# Shaping a nanobody against the BRCT domain of a DNA ligase

Our target was the BRCT domain of DNA ligase from Mycoplasmopsis synoviae: KKSSKLNNLNFAITGSLSISRDEFKKIILDNGGIFSNSVSKNTSYLISNSKENSTKIKKALENNIKVITEEEFHNLLKEENA

Our starting binder was a nanobody of 117 residues: QLQLVESGGGLVQAGGSMRLSCAASGSVSNYVMGWHRQAPGKQRELVAAIYNDITLYDDSVKGRFTISRDNTKNTVYLQMNSLKVEDTAVYYCARAGIVNNVKREYWGQGTQVTVSS

The predicted pose of the binder on its target:
């Protein structure tokens, strides 16, 4: 475990990442976060490098869930409770 | 406490246009901003949402309604064109986001839109 920066935060992913999905999930878990395969009302952030309206992006906005990029995700780890 | 105040509603004839405004007492940037509506006897439903450069519209309003925002005025807009009687509802503005790892949602009191035939 590297930190608790992501405690209580639930992440879903859509689209391509700069690293493998397993590596990304490990970063989430190592910092206290939760990974889910699908978007639900319990999802805190959807990670997507694309701004195009995918099914997951539509579901995220319908549930008032922020869509963030990989860069924005890494900023959460650098900032105090961003 | 964040306050959201909707304005611009009223009576309009079918086929007409109307622009709603949602003035926020705080920032509208970096949050999911949304317009929702509730017709009599029905559940509240999402009409349009915006987060950064991403917009979403309900299929029933796509091509007719446009959501936009002005971050310097802390205001979100809904431009409604080609209005139909079925668009009649109370329209609510919402802001949602994560603060200290907790999801926070704020809602306005709503503005009535009535479309007459």
């Amino acid at each position: 475990k590297k930190s608790s920066k992501l405690n209580n935060l639930n992440f879903a992913i859509t689209g391509s990442l700069s690293i493998s999905r397993d590596e990304f999930k490990k970063i989430i878990l190592d910092n206290g976060g939760i990974f889910s395969n699908s978007v639900s009302k319990n999802t805190s952030y959807l990670i997507s490098n694309s701004k195009e309206n995918s099914t997951k992006i539509k579901k995220a906005l319908e549930n008032n869930i922020k869509v963030i990029t990989e860069e924005e995700f890494h900023n959460l780890l650098k900032e105090e409770n961003a | 406490q964040l306050q959201l105040v909707e304005s611009g509603g009223g009576l309009v004839q079918a086929g007409g246009s109307m622009r709603l405004s949602c003035a926020a007492s705080g920032s509208v940037s970096n949050y999911v901003m949304g317009w929702h509506r509730q017709a009599p006897g029905k559940q509240r439903e999402l009409v349009a949402a915006i987060y950064n450069d991403i917009t979403l519209y309900d299929d029933s309003v796509k091509g007719r309604f446009t959501i936009s925002r002005d971050n310097t005025k802390n205001t979100v807009y809904l431009q409604m064109n080609s209005l139909k009687v079925e668009d009649t509802a109370v329209y609510y503005c919402a802001r949602a986001g994560i603060v200290n790892n907790v999801k926070r949602e704020y809602w306005g009191q709503g503005t009535q839109v009535t479309v007459s035939s």

The site centred on a target helix bearing Ile57, Lys58 and Leu61, and the following loop from Asn64 to Val67. The nanobody's CDR2 met the helix and the target's nearby Lys51 loop, while CDR3 reached across target Asn64 toward Tyr45 and Leu9. Numbering runs sequentially along each chain and follows no antibody scheme. All the structures and binding changes were computed, not measured.

## 1. I54L

We began in CDR2, where Ile54 rested against target Lys51 and Val67. Once I54L was introduced, the nanobody became a tighter predicted binder, and the mutation was kept. Leucine touched the same residues, so the contacts alone did not explain the gain.

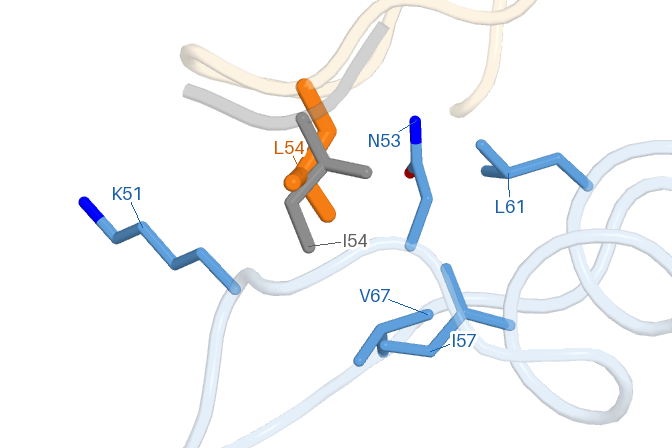
I54L near target Lys51 and Val67, with the old side chain gray, the new one orange and target residues blue. In every panel, a dashed line is a polar contact in that particular model; the description keeps to bonds found in a majority of the models.

## 2. N52V, L54I and E105L

Binder Asn52 had no lasting contact, Leu54 touched target Lys51 and Val67, and binder Glu105 grazed target Asn63 and Asn64. Introduced into the best design so far, N52V, L54I and E105L produced a predicted gain in binding, and all were carried forward.

Val52 now met target Lys51, Leu105 met target Asn64, and the restored Ile54 found different target partners: Asn53, Ile57 and Lys58. Binder Thr55 gained a backbone hydrogen bond to that last lysine. CDR2 seemed to have settled differently, though no single mutation could take the credit.

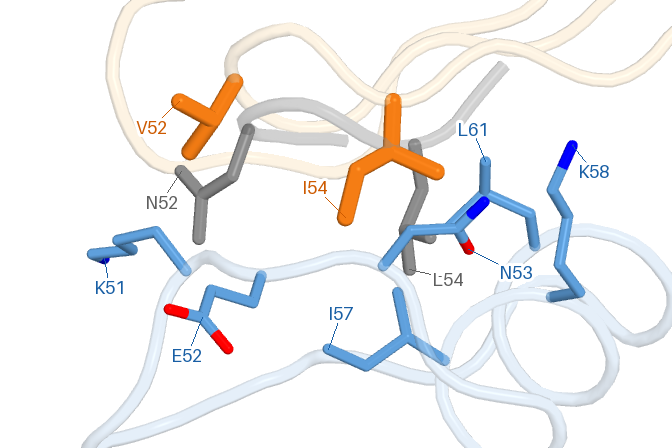
L54I and N52V near target Lys51, Ile57 and Lys58, with the old binder overlaid on the new pose.

## 3. L105H

In CDR3, Leu105 lay against target Asn64. L105H, when placed in the best design so far, shifted predicted binding sharply for the worse. Histidine still touched Asn64, but binder Lys103 traded its hydrogen bond to the backbone of target Asn63 for one to Thr43, and binder Ile54 lost target Lys58. The polar ring may have unsettled the wider interface.

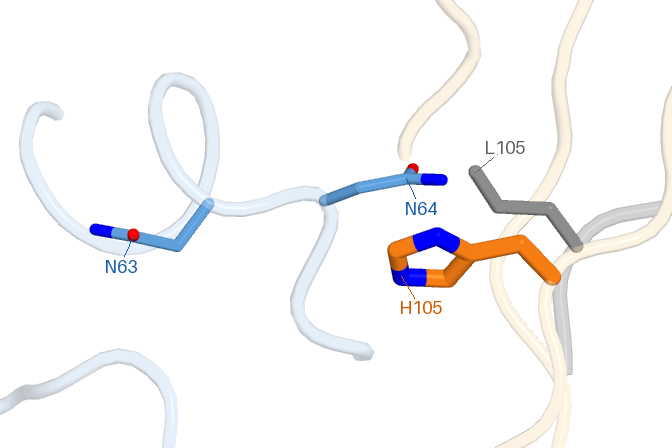
L105H beside target Asn63 and Asn64.

## 4. A96N

Binder Ala96 also touched target Asn64. Carrying A96N, the binder formed a modelled interaction about as strong as that of the best design so far, and alanine stayed. Asparagine hydrogen-bonded to the target backbone at Asn64 and Ile65, but those bonds perhaps only repaid the cost of stripping water from its amide.

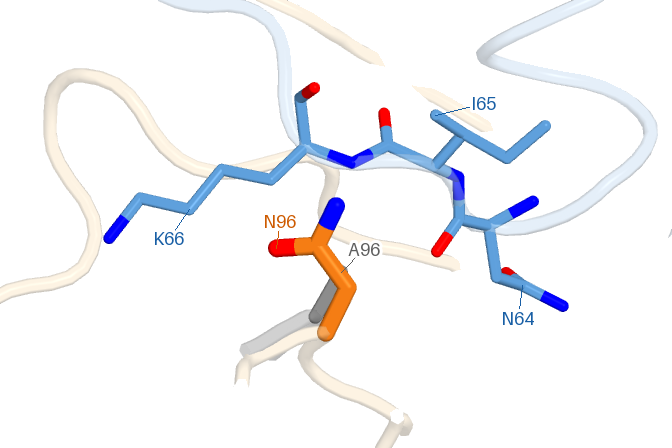
A96N beside target Asn64, Ile65 and Lys66.

## 5. V32L, L56K and K103L

Binder Val32 touched target Leu61, Leu56 covered target Leu61 and Glu62, and Lys103 hydrogen-bonded to the target backbone at Lys41 and Asn63. Once V32L, L56K and K103L were introduced, the nanobody became a far weaker predicted binder. No reliable complex emerged, so a charge beside Leu61 and the loss of lysine's hydrogen bonds remained only suspects.

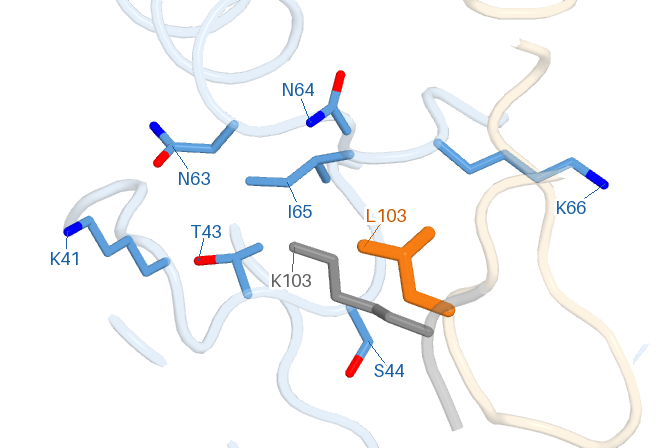
K103L overlaid on the earlier pose, near target Lys41 and Asn63.

## 6. V32L, I54T and L56Y

Binder Val32, Ile54 and Leu56 together lined the target helix. Introduced into the best design so far, V32L, I54T and L56Y produced a large loss in computed binding. The mutant could not be placed with confidence. Enlarging two side chains and making another polar may have spoiled a close fit.

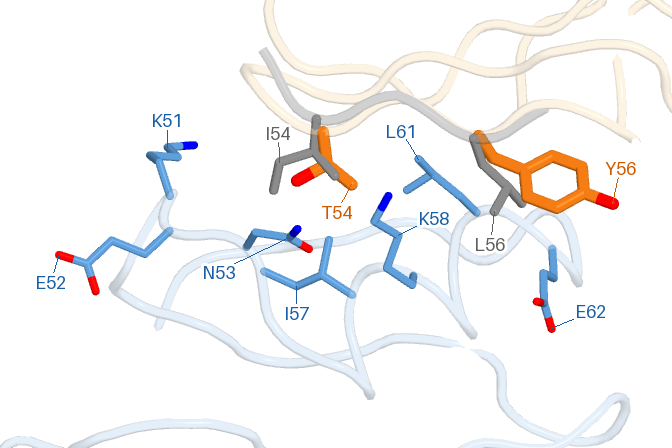
I54T and L56Y overlaid on the earlier pose, near target Ile57, Lys58 and Leu61.

## 7. Y31L, L56G and I98E

Binder Tyr31 leaned on target Lys66, Leu56 on the target helix, and Ile98 on target Ser44 and Tyr45. Y31L, L56G and I98E, when placed in the best design so far, shifted predicted binding very unfavorably. The binding arrangement was uncertain, but removing nonpolar surface from every CDR was a plausible cause.

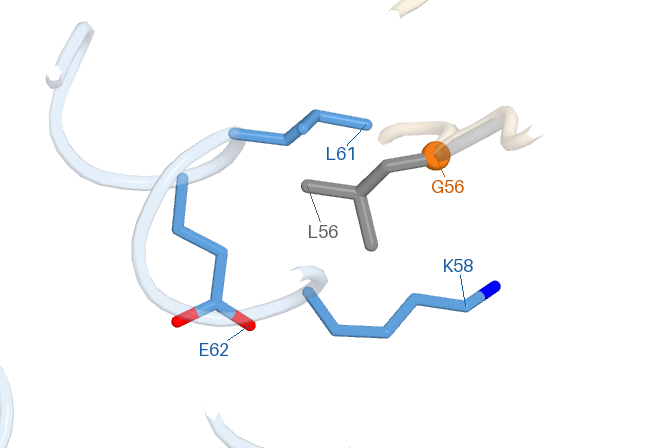
L56G overlaid on the earlier pose, near target Leu61 and Glu62.

## 8. I54S

Binder Ile54 nestled among target Asn53, Ile57 and Lys58. Carrying I54S, the binder formed a predicted interaction far weaker than that of the best design so far. Serine hydrogen-bonded to the backbone of target Lys51, but the packing disappeared, as did binder Thr55's bond to target Lys58. A small polar group apparently could not replace the hydrophobic bulk.

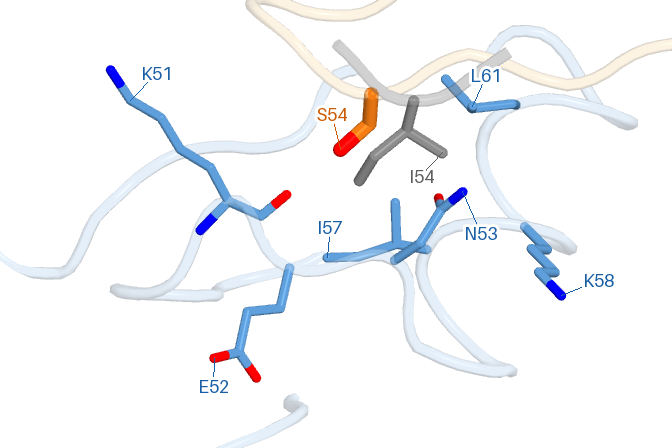
I54S near target Lys51, Asn53, Ile57 and Lys58.

## 9. I98F

In CDR3, Ile98 touched target Ser44 and Tyr45. Once I98F was introduced, the nanobody became a weaker binder in the prediction. The ring additionally reached target Leu9, but binder Val52 lost target Lys51, and Ile54 lost target Ile57 and Lys58. Extra bulk here probably displaced CDR2.

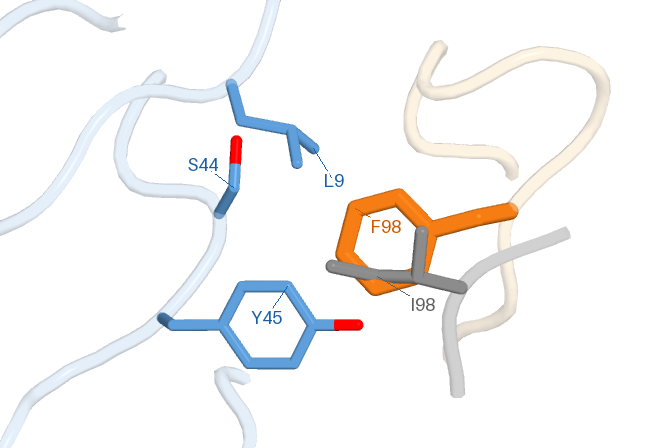
I98F beside target Leu9, Ser44 and Tyr45.

## 10. I50W, Y51R and L56G

Binder Ile50 only brushed target Leu61, Tyr51 engaged target Lys51, Leu61 and Val67, and Leu56 lay on the target helix. Introduced together, I50W, Y51R and L56G produced a steep predicted loss against the best design so far. No dependable structure resulted, although the mutant had presumably lost much of its hydrophobic cover for Leu61.

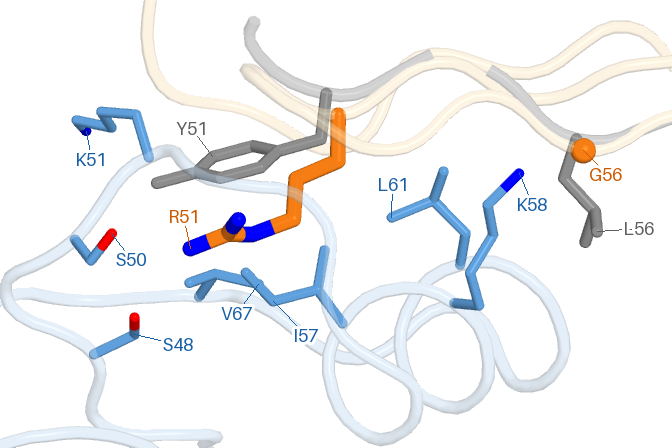
Y51R and L56G overlaid on the earlier pose, near target Lys51, Leu61 and Val67.

## 11. I98V

This brought us back to binder Ile98, against target Ser44 and Tyr45. I98V, when placed in the best design so far, shifted predicted binding very favorably and was kept. Valine retained only Tyr45, while binder Ala96 gained target Ile65. The smaller side chain likely let CDR3 settle closer, consistent with phenylalanine's poorer showing.

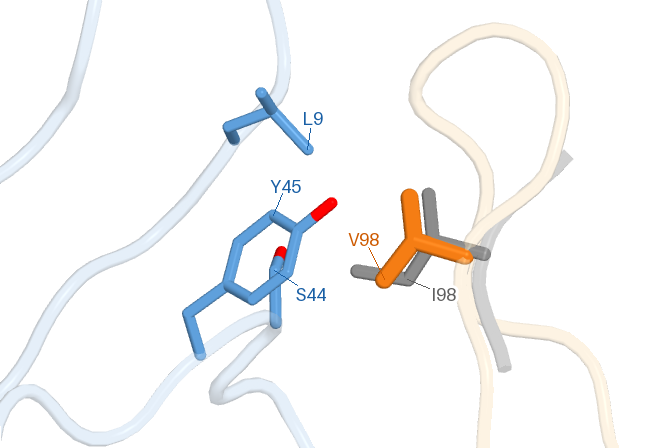
I98V beside target Leu9, Ser44 and Tyr45.

## 12. I54Q

Binder Ile54 still sat among target Asn53, Ile57 and Lys58. Carrying I54Q, the binder formed a weaker modelled interaction than the best design so far. Glutamine kept the first two partners and hydrogen-bonded to the backbone of target Glu52, but both it and binder Thr55 lost Lys58. As with serine, a new polar bond seemed poor compensation.

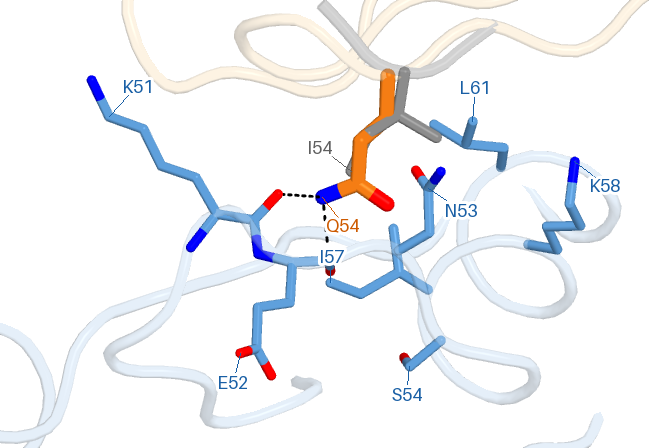
I54Q near target Glu52, Asn53, Ile57 and Lys58.

## 13. Y51W

Binder Tyr51 touched target Lys51, Leu61 and Val67, and hydrogen-bonded to the lysine. Once Y51W was introduced, the nanobody was predicted to bind more weakly. Tryptophan kept that packing and added target Ile57, but lost the hydrogen bond, suggesting that tyrosine's hydroxyl was worth more than a larger ring.

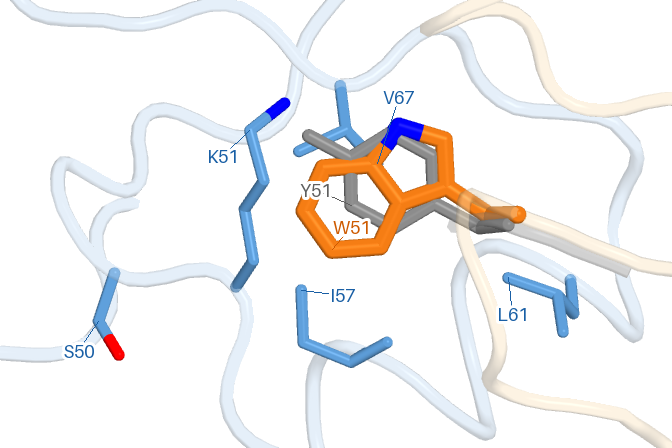
Y51W among target Lys51, Ile57, Leu61 and Val67.

## 14. T55Q

Binder Thr55 held target Lys58 through a backbone hydrogen bond. Introduced into the best design so far, T55Q produced essentially no change in predicted binding, and threonine stayed. The bond persisted, presumably because it did not depend on the side chain.

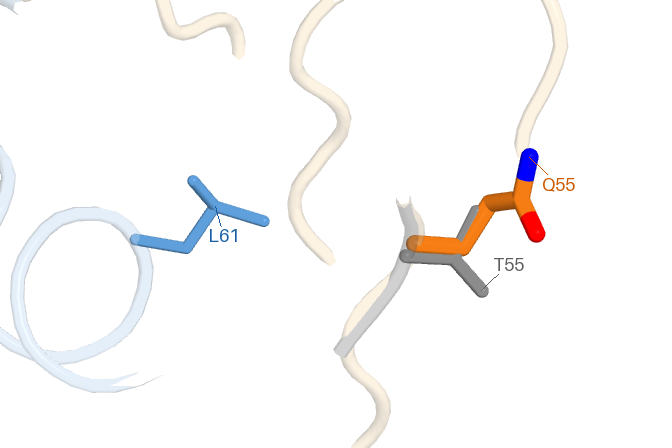
T55Q near target Leu61.

## 15. V28I, V52N and I54L

Binder Val28 had no stable partner, Val52 touched target Lys51, and Ile54 met target Asn53, Ile57 and Lys58. V28I, V52N and I54L, when placed in the best design so far, shifted computed binding strongly for the worse.

Neither Ile28 nor Asn52 made steady contact, Leu54 touched only target Lys51, and binder Thr55 lost its backbone bond. Leucine had helped in the starting design, so its value may have depended on context, or the accompanying mutations may have outweighed it.

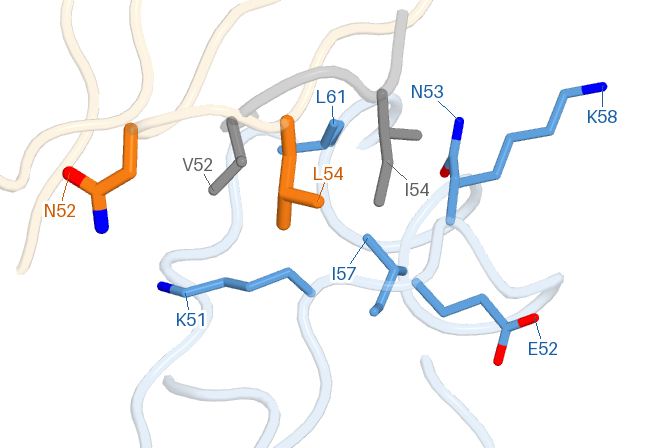
I54L and V52N near target Lys51, Ile57 and Lys58.

## 16. G97E

In CDR3, Gly97 scarcely reached target Lys66. Carrying G97E, the binder formed a predicted interaction roughly matching that of the best design so far, and glycine stayed. Glutamate made a salt bridge with Lys66, but binder Ala96 lost target Ile65, and the effects may have cancelled.

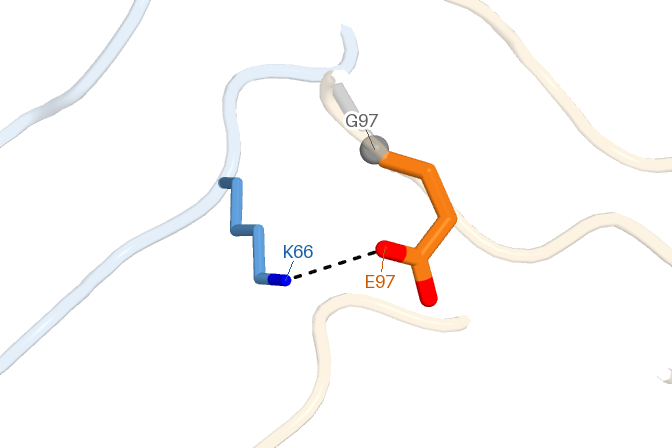
G97E beside target Lys66.

## 17. N30L, A96L and G97Y

Binder Asn30 skimmed target Lys51 and Val67, Ala96 fitted against target Asn64 and Ile65, and Gly97 grazed target Lys66. Once N30L, A96L and G97Y were introduced, the nanobody became a much weaker predicted binder. It had no trustworthy placement, so crowding in CDR3 remained a guess.

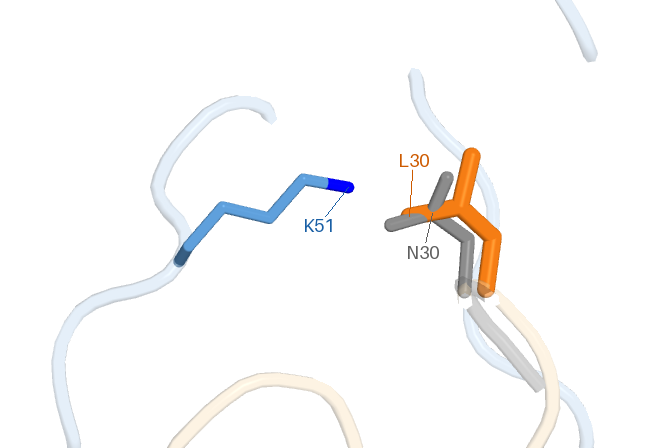
N30L overlaid on the earlier pose, near target Lys51.

## 18. Y51W, V52D and V98I

Binder Tyr51 and Val52 both engaged target Lys51, while Val98 touched target Tyr45. Introduced into the best design so far, Y51W, V52D and V98I produced a large predicted loss in binding. Asp52 formed a salt bridge with Lys51, but tyrosine's hydrogen bond vanished, and binder Ile54 and Thr55 released target Lys58. Trp51 and Ile98 had each fared worse in single comparisons, so aspartate's own effect was unclear.

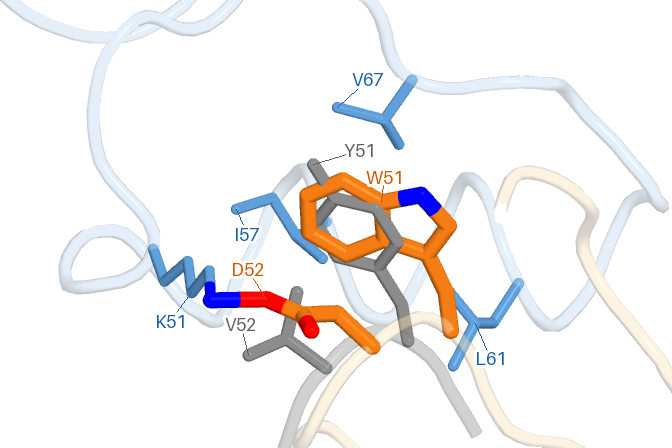
Y51W and V52D near target Lys51, Ile57, Leu61 and Val67.

## What the predictions favored

The best design overall was mutant 11, which differed from the start by N52V, I98V and E105L and was predicted to bind far better: QLQLVESGGGLVQAGGSMRLSCAASGSVSNYVMGWHRQAPGKQRELVAAIYVDITLYDDSVKGRFTISRDNTKNTVYLQMNSLKVEDTAVYYCARAGVVNNVKRLYWGQGTQVTVSS

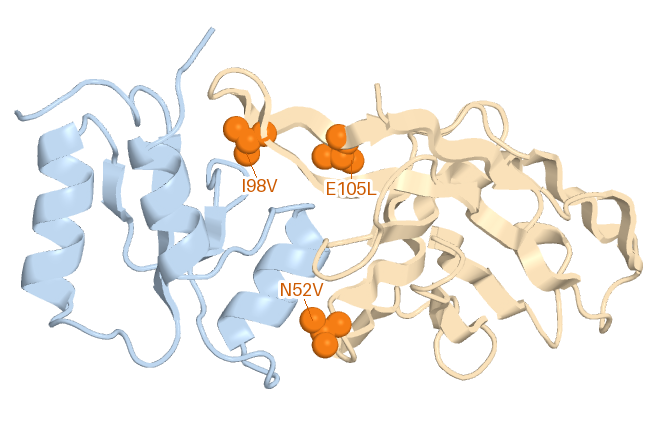
The final complex, with the target pale blue, the binder pale orange and side chains that differ from the start as orange spheres.

The predictions favored a closely fitted, largely hydrophobic CDR2. Binder Tyr51 supplied both a ring and a hydrogen bond, Val52 lay against target Lys51, and Ile54 met target Ile57 and Lys58. Binder Val32 and Leu56 covered target Leu61, although positions 32, 52 and 56 were only changed alongside others.

In CDR3, they favored compact valine at 98 against target Tyr45 and leucine at 105 against target Asn64, with binder Asn101 and Lys103 hydrogen-bonding to the target backbone. The binder tolerated Gln55, Asn96 and Glu97 without benefit.

They disfavored polar side chains at binder position 54, tryptophan at 51, histidine at 105 and residues larger than valine at 98. An added hydrogen bond or salt bridge never sufficed to improve predicted binding, and every mutant that gave up CDR2's contact with target Lys58 from the Val52 designs fared worse.